The target is the Por secretion system C-terminal sorting domain-containing protein from Chryseobacterium oleae.

Target sequence: MWTFGDGTTSTVINPVHLYAASGTYTVSLKVTKNSCSETFTKTINTSQLSVSDYAVKKFQFYPNPVSDTGFLKTEKFIKEIEIYSIDGRKIKTLPYSKVNDIKIDFSAYSKGIYILTILFEDGNSERLKIIKE

Starting nanobody, numbered sequentially along the chain: QVQLQESGGGLVQAGGSLRLSCAASRSISSISAMNWYRQPPGMQRELVATIYIDGSTDYADSVKGRFTISRDRARNTVYLQMNSLKPEDTGVYYCNARLLNEESLSFSDYWGQGTQVTVSS

Predicted structure:
């Protein structure tokens, strides 16, 4: 099921949605199969849509690949961010309180692939692959 | 799941050398790091050496210049060459494999049973 960040929803696999006002919206897709579910989100500006932009998660990290600054927007409050290299070395732990819209500085990191672990205040966590260029 | 089996431990006099081996039960392309830990008598387990997927290595300060970690990917085996051994190096040495689950992007650790190294003065 899709949510479009303006209070509307859809169950169409590839929906076309028109926003009444210009702005930045968080779009999400929840996919459920055999009691397993996964949520994808994406933050969009209404002047920049394409068909491929409808695949979204519970959170959005951009840009990916990142050069200097990455932006993370989430549904839930973030308690902690852990950054790992692809080989499992913990690079950084970033604590937070009552925030769900943050920026993370990658300017000092070597080019490569990183795993970002998002620990939420409700105890749940999410992980994503970050490409640093 | 990975099973790890250490070998090569034993009794050696101070100044001597030993080579530990750790054989992995499967070839796993997602092995992120292989580690050697040791547990001295009555002390906590401590990291000794790491070899990462790109071949780079790290060592505890207490073993730098004396120990060398290496890997044979064809045989799924990691080695720890221990030179200039000291009585302080006595302990149970454990092999550890850290694997990335690419679907969940989480890391899991797998441990061997350990091999005893005793360095006499």
């Amino acid at each position: 099921m899709w949510t479009f960040g303006d209070g509307t929803t859809s169950t169409v696999i590839n929906p076309v949605h028109l926003y009444a006002a210009s702005g930045t919206y968080t779009v999400s897709l929840k996919v459920t199969k055999n009691s397993c579910s996964e949520t994808f989100t994406k933050t969009i500006n209404t002047s920049q849509l394409s068909v491929s932009d409808y695949a979204v998660k519970k959170f959005q990290f951009y840009p990916n690949p990142v050069s200097d600054t990455g932006f993370l927007k989430t549904e839930k409050f973030i308690k902690e961010i852990e950054i790992y290299s692809i080989d499992g070395r913990k690079i950084k732990t970033l604590p937070y309180s009552k925030v769900n819209d943050i920026k993370i500085d990658f300017s000092a990191y070597s080019k490569g692939i990183y795993i970002l672990t998002i620990l939420f205040e409700d105890g749940n966590s999410e992980r994503l692959k970050i490409i640093k260029e | 799941q990975v099973q790890l089996q250490e070998s090569g431990g034993g009794l050696v006099q101070a100044g001597g050398s030993l080579r530990l081996s750790c054989a992995a039960s499967r070839s796993i392309s997602s092995i992120s790091a292989m580690n050697w830990y040791r547990q001295p008598p009555g002390m906590q387990r401590e990291l000794v050496a790491t070899i990462y997927i790109d071949g780079s290595t790290d060592y505890a300060d207490s073993v730098k210049g004396r120990f060398t970690i290496s890997r044979d990917r064809a045989r799924n085996t990691v080695y720890l060459q221990m030179n200039s051994l000291k009585p302080e190096d006595t302990g149970v040495y454990y092999c550890n494999a850290r694997l990335l689950n690419e679907e969940s992007l989480s890391f899991s650790d797998y441990w061997g049973q350990g091999t005893q190294v005793t360095v006499s003065s």

All structures here are computed, so every effect on binding should be read as a prediction and not as a measurement.

Candidate 1 makes L105Y+S106D in the binder's CDR3, and the pair is expected to hurt. It puts a larger aromatic ring in place of leucine and adds a negative charge next door. Neither the starting nanobody nor this variant settles into a reliable position on the target, so there are no contacts to explain the difference. The starting design remains the parent sequence.

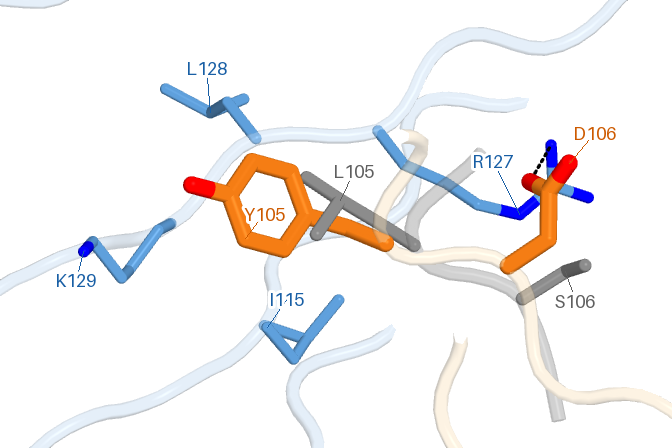
L105Y+S106D near target I115, R127, L128 and K129, with old side chains in gray, new ones in orange and target residues in blue. Only one of the repeated predictions is pictured each time, with dashes for its possible hydrogen bonds; the description keeps to bonds found in a majority of the models.

Candidate 2, Y52R+F107W, gives a large predicted gain. Where the parent had no dependable placement, a defined interface appears. In CDR3, W107 lies against target Y84, I86, D87, G88 and I115 and hydrogen-bonds to the backbone of I86. Tryptophan offers a broader ring than phenylalanine and an NH donor that phenylalanine lacks, which plausibly suits this mix of nonpolar side chains and exposed backbone. In CDR2, R52 rests against target D87 and forms a salt bridge with it, although this also brings its positive charge near target R89. The two replacements arrive together, so neither can be given the credit alone. Both enter the parent sequence.

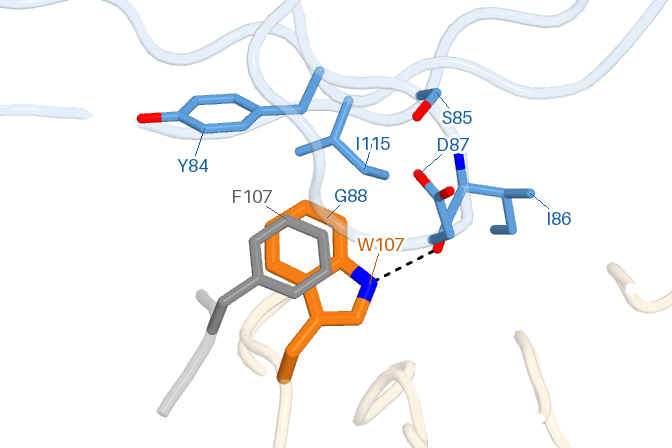
F107W with target Y84, S85, I86, D87, G88 and I115.

Candidate 3 introduces S32T+S56G+D58F and is expected to help. In CDR1, T32 keeps the contact that serine made with target I86, now with an extra methyl group to offer that nonpolar side chain. Position 56 in CDR2 has no consistent contact before or after. Nearby, D58 made none either, whereas F58 lies against target R89, where a flat ring can pair well with arginine's long chain and planar charged end.

The rest of the interface adjusts too. Binder T50 comes into contact with target D87, and binder L100 moves from target I115 to I86. R52 loses its salt bridge with D87, so the improvement evidently does not depend on that ion pair. All three replacements are kept.

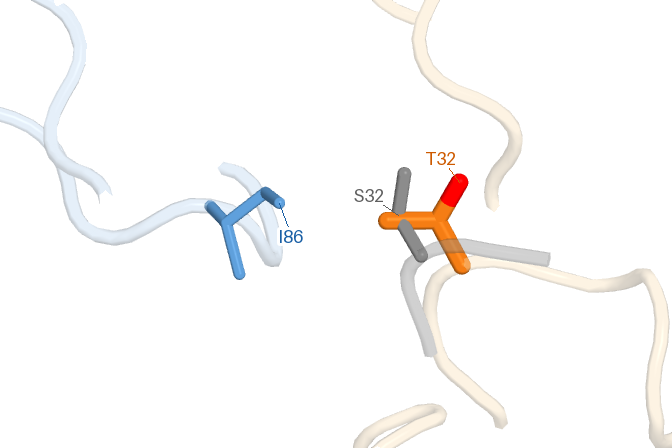
S32T beside target I86.

With I53S+F58Y+L99I, candidate 4 brings a predicted gain. Position 53 in CDR2 and position 99 in CDR3 make no lasting contact with the target in either form. Y58 rests against target R89 just as phenylalanine did, and its added hydroxyl makes no new hydrogen bond to the target. The contacts therefore do not explain the result, although an indirect effect on loop shape is possible. This becomes the parent sequence.

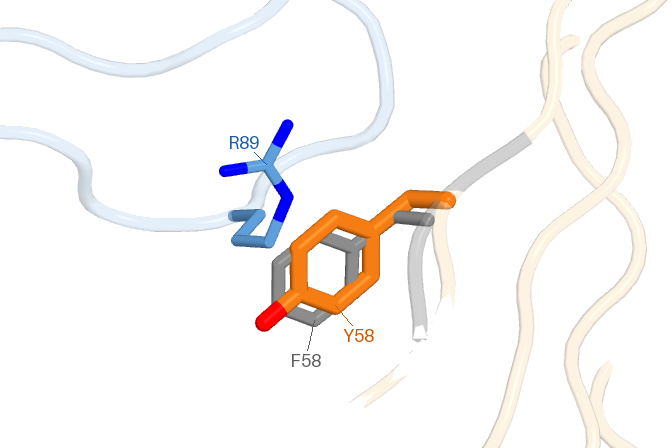
F58Y beside target R89.

Candidate 5 carries T50S+Y58S+L105I, a combination expected to hurt badly. Without threonine's methyl group, S50 only grazes target D87. S58 hydrogen-bonds to target R89 but gives up the ring that lay against it. The parent's L105 spans target I115, R127, L128 and K129, while I105, which branches closer to the backbone, no longer reaches K129, though it shows a backbone hydrogen bond to R127. Binder A33 also loses contact with target D87, and W107 with target Y84. The likely reading is that the new hydrogen bonds cannot make up for a looser fit at several places. The parent sequence stays.

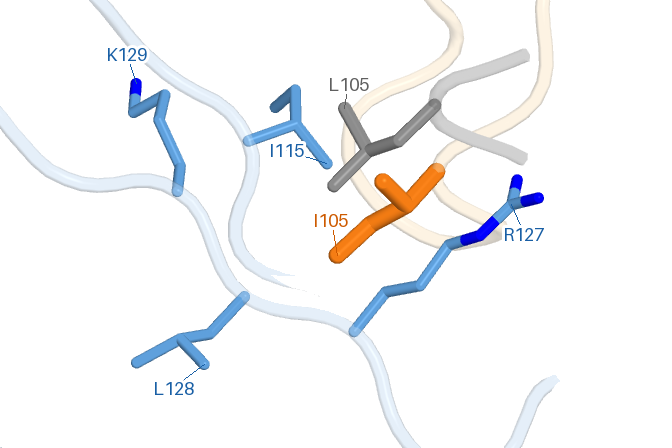
L105I with target I115, R127, L128 and K129.

For candidate 6, T57L+Y58F in CDR2, the prediction is essentially no change. Position 57 has no regular contact with the target as either threonine or leucine. F58 keeps the contact with target R89, and binder R52 picks up one with target I86. This suggests that the ring at 58 matters more than the tyrosine hydroxyl, though the accompanying replacement prevents a clean comparison. Neither is carried forward.

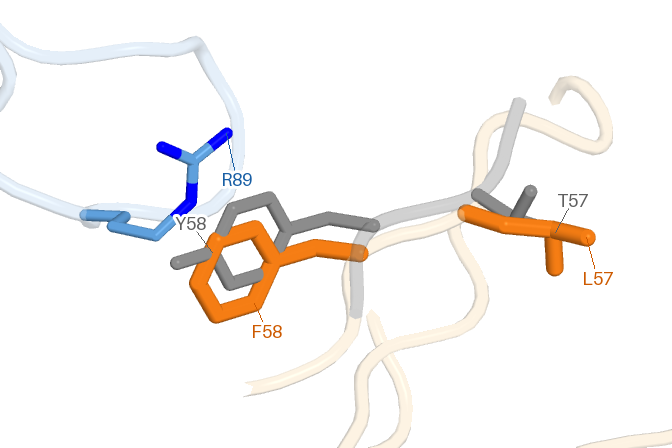
T57L+Y58F with target R89.

Candidate 7 places L100I+S106R in CDR3, for a predicted gain. L100 touched only target I86, whereas I100 touches both I86 and I115, joining nonpolar residues that W107 also covers. S106 merely brushed target R127, while the longer R106 lies against it. That brings two positive charges close together, but arginines can stack through their flat guanidinium groups, and the added contact may outweigh the repulsion. Either replacement or both could be responsible, and both pass into the parent sequence.

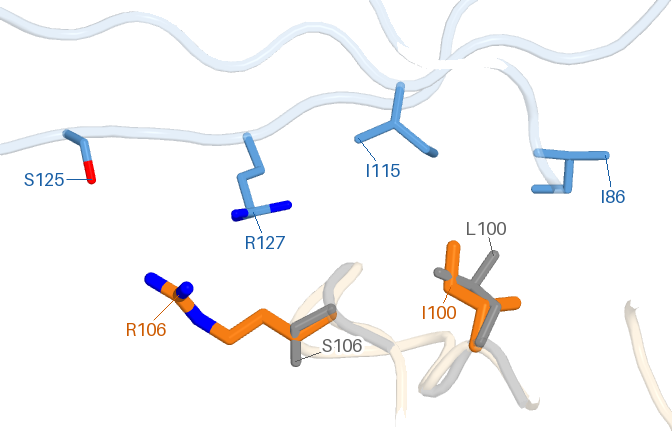
L100I+S106R with target I86, I115, S125 and R127.

Candidate 8, E102L+R106N, is expected to hurt. In CDR3, E102 formed a salt bridge with target K129. Leucine cannot do so, and it makes only glancing contact with target I86 and K129. N106 removes the like-charge pairing with target R127 and hydrogen-bonds to it instead, but no longer lies against it as arginine did. Binder W107 gains a contact with R127. The lost salt bridge and the shorter side chain at 106 are both plausible causes, and the parent sequence is retained.

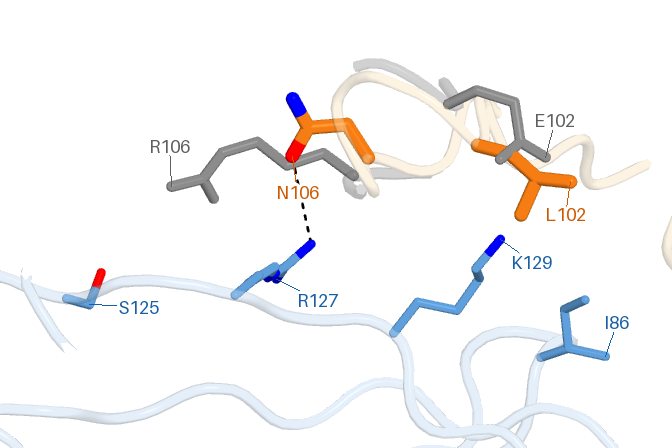
E102L+R106N with target I86, S125, R127 and K129.

A predicted loss follows from Y58H+R106N in candidate 9. H58 still rests against target R89, but with a smaller, more polar ring. N106 again trades arginine's side-by-side contact with target R127 for a hydrogen bond. Since both candidates containing R106N fall behind, relieving the like charges does not appear to be an advantage here, although this replacement is not isolated in either. The parent sequence is unchanged.

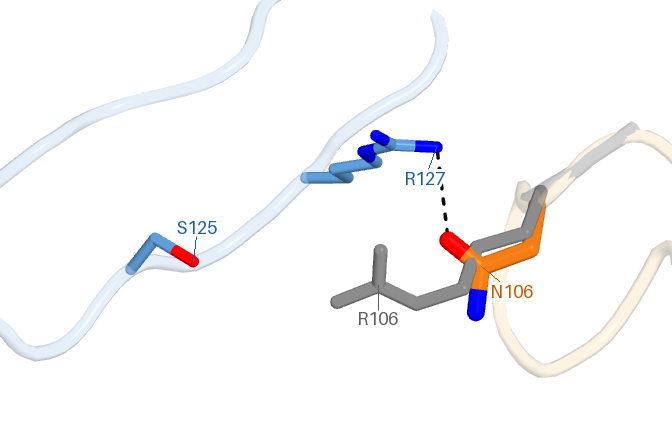
R106N with target S125 and R127.

Candidate 10 combines T32Y+S104Y+W107I and gives a large predicted loss. The variant has no trustworthy placement on the target, so only the parent's contacts can guide an explanation. There, T32 touches target I86 and S104 skims target R127, and tyrosine may be too bulky at either site. Isoleucine at 107 could neither match tryptophan's reach across target Y84, I86, D87, G88 and I115 nor donate a side-chain hydrogen bond. That is a likely contributor, but the three effects cannot be separated. None is kept.

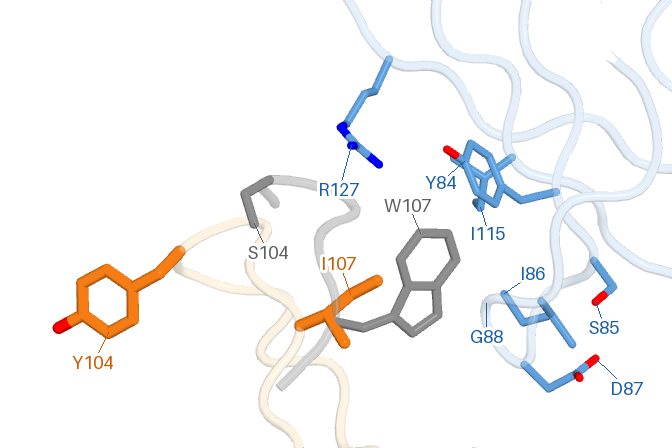
S104Y+W107I laid onto the parent's pose, with target Y84, S85, I86, D87, G88, I115 and R127.

In candidate 11, R98G+L105D in CDR3 is expected to hurt severely. The model no longer finds a convincing bound arrangement. In the parent, R98 hydrogen-bonds to the backbone of target D87, and glycine removes that side chain while making the loop more flexible. L105 fits against target I115, R127, L128 and K129, with a backbone hydrogen bond to R127. Aspartate might seem a match for the two basic residues, but the site probably calls for nonpolar contact with I115, L128 and the hydrocarbon portions of R127 and K129. The parent sequence stands.

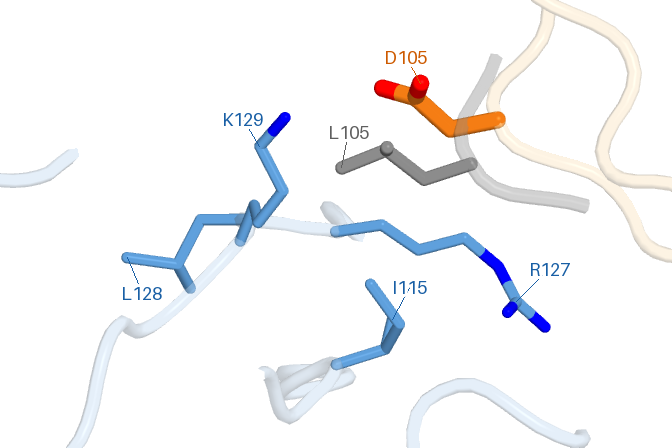
L105D laid onto the parent's pose, with target I115, R127, L128 and K129.

T50A+L105I makes up candidate 12, and the result is a large predicted loss. Here too the binder's position becomes uncertain. Alanine shortens the side chain that touched target D87, and isoleucine reshapes the one that sat among target I115, R127, L128 and K129. As in candidate 5, a smaller residue at 50 comes with isoleucine at 105, so at least one of these sites seems sensitive to modest changes in shape. Both replacements are dropped.

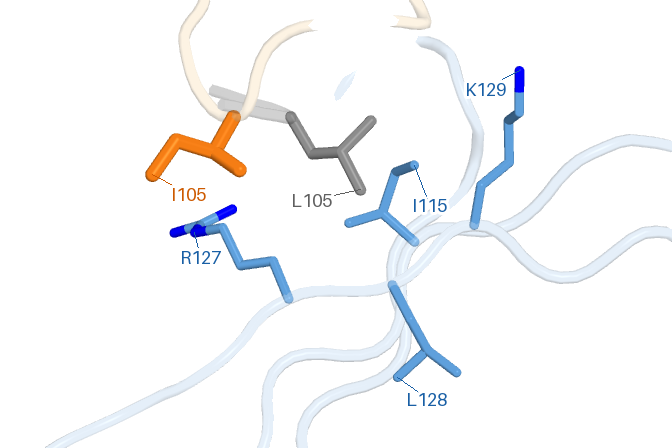
L105I laid onto the parent's pose, with target I115, R127, L128 and K129.

Candidate 13 tries T50R+L105Q+R106K, which is expected to hurt greatly. No reliable complex emerges. Arginine at 50 could in principle pair with target D87, but it is much larger than threonine, and binder A33, R52 and R98 already surround that residue. Glutamine puts a polar amide where leucine met target I115 and L128, and lysine lacks the flat group that R106 could lay against target R127. These explanations are inferred from the parent sequence, which stays in place.

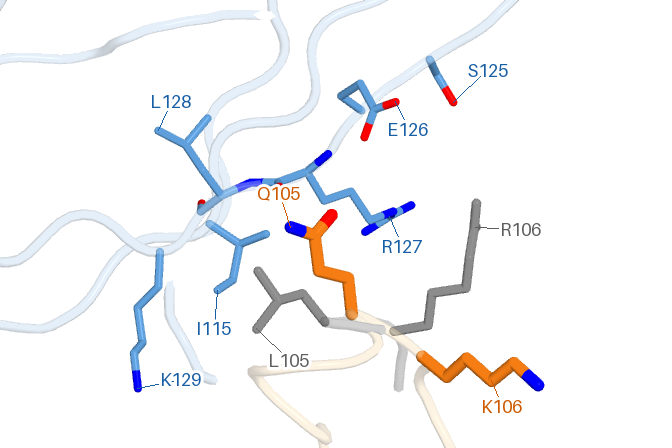
L105Q+R106K laid onto the parent's pose, with target I115, S125, E126, R127, L128 and K129.

Candidate 14, T32N+Y58R+R106K, produces a large predicted loss. N32 still touches target I86, though with a more polar side chain. R58 keeps contact with target R89 but replaces a neutral ring with a like charge. K106 remains against target R127, preserving the repulsion probably without arginine's ability to stack, and binder L105 loses its backbone hydrogen bond to R127. Much of the interface looks similar, which suggests that the chemistry of a contact matters as well as its presence. The parent sequence is kept.

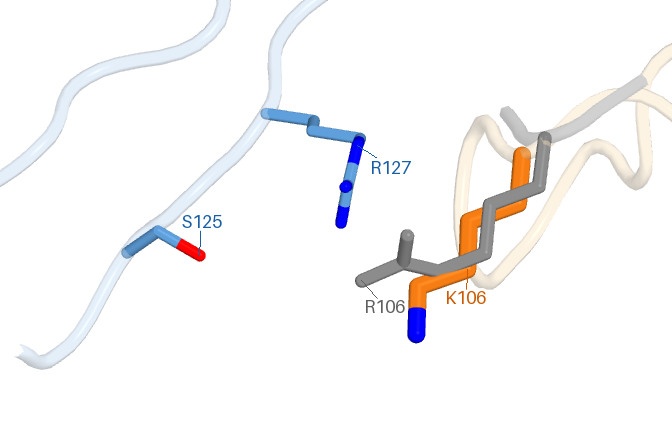
R106K with target S125 and R127.

Candidate 15 makes A33L+Y58R+R106K and is expected to hurt substantially. In CDR1, L33 touches target D87 as alanine did, but binder T50 and R52 both lose their contacts with it, perhaps displaced by the larger side chain. R58 has no sustained contact with the target. K106 again sits against target R127, like charge beside like charge, and L105 again loses its backbone hydrogen bond. The Y58R+R106K pair shared with candidate 14 is a reasonable suspect, with crowding at 33 a possible further cost. These replacements are not adopted.

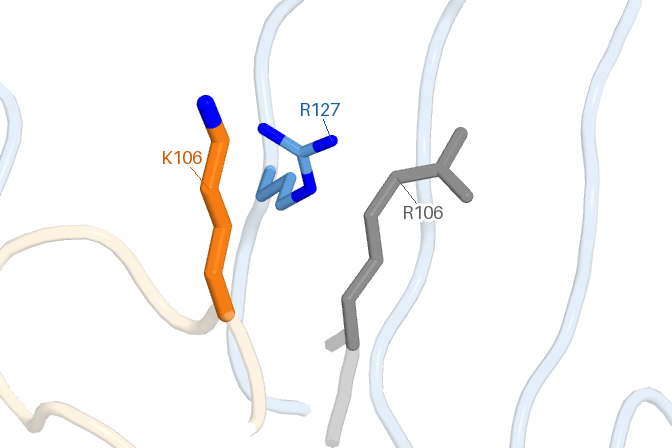
R106K with target R127, with the old binder laid onto the new pose.

The best design overall is candidate 7, a large predicted gain over the start with a confidently modelled interface. It carries S32T+Y52R+I53S+S56G+D58Y+L99I+L100I+S106R+F107W.

Final sequence: QVQLQESGGGLVQAGGSLRLSCAASRSISSITAMNWYRQPPGMQRELVATIRSDGGTYYADSVKGRFTISRDRARNTVYLQMNSLKPEDTGVYYCNARIINEESLRWSDYWGQGTQVTVSS

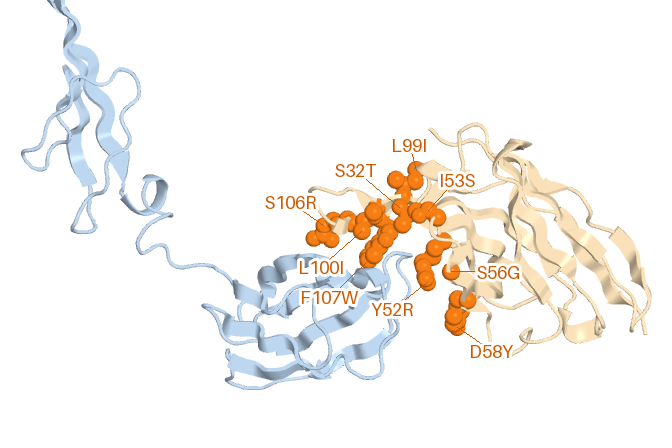
The final complex, with the target in pale blue, the binder in pale orange and side chains that differ from the start as orange spheres.

For this target, the predictions favor a binder that covers the loop from I86 to R89 and the adjacent strand residues Y84, I115 and R127 to K129. CDR3 carries much of that interface. It does best with tryptophan at 107, spreading over the loop and hydrogen-bonding to its backbone, isoleucine at 100 against target I86 and I115, and leucine at 105 against I115 and the R127 to K129 strand. Around these, the preferred design has R98 bonding to the backbone of target D87, an acidic residue at 102 facing target K129, and arginine at 106 alongside target R127.

In CDR1 and CDR2, the predictions favor compact side chains at 32, 33 and 50, with T32 on target I86 and A33 and T50 joining R52 around target D87. Position 58 is best served by tyrosine or phenylalanine against target R89. They disfavor combinations that shrink W107, reshape L105 or make it polar, alter T50, add bulk at 32 or 33, remove the side-chain bonds of R98 or E102, put arginine or serine at 58, or swap R106 for lysine or asparagine. Because every replacement was made alongside others, these preferences are firmer as a pattern than for any single position.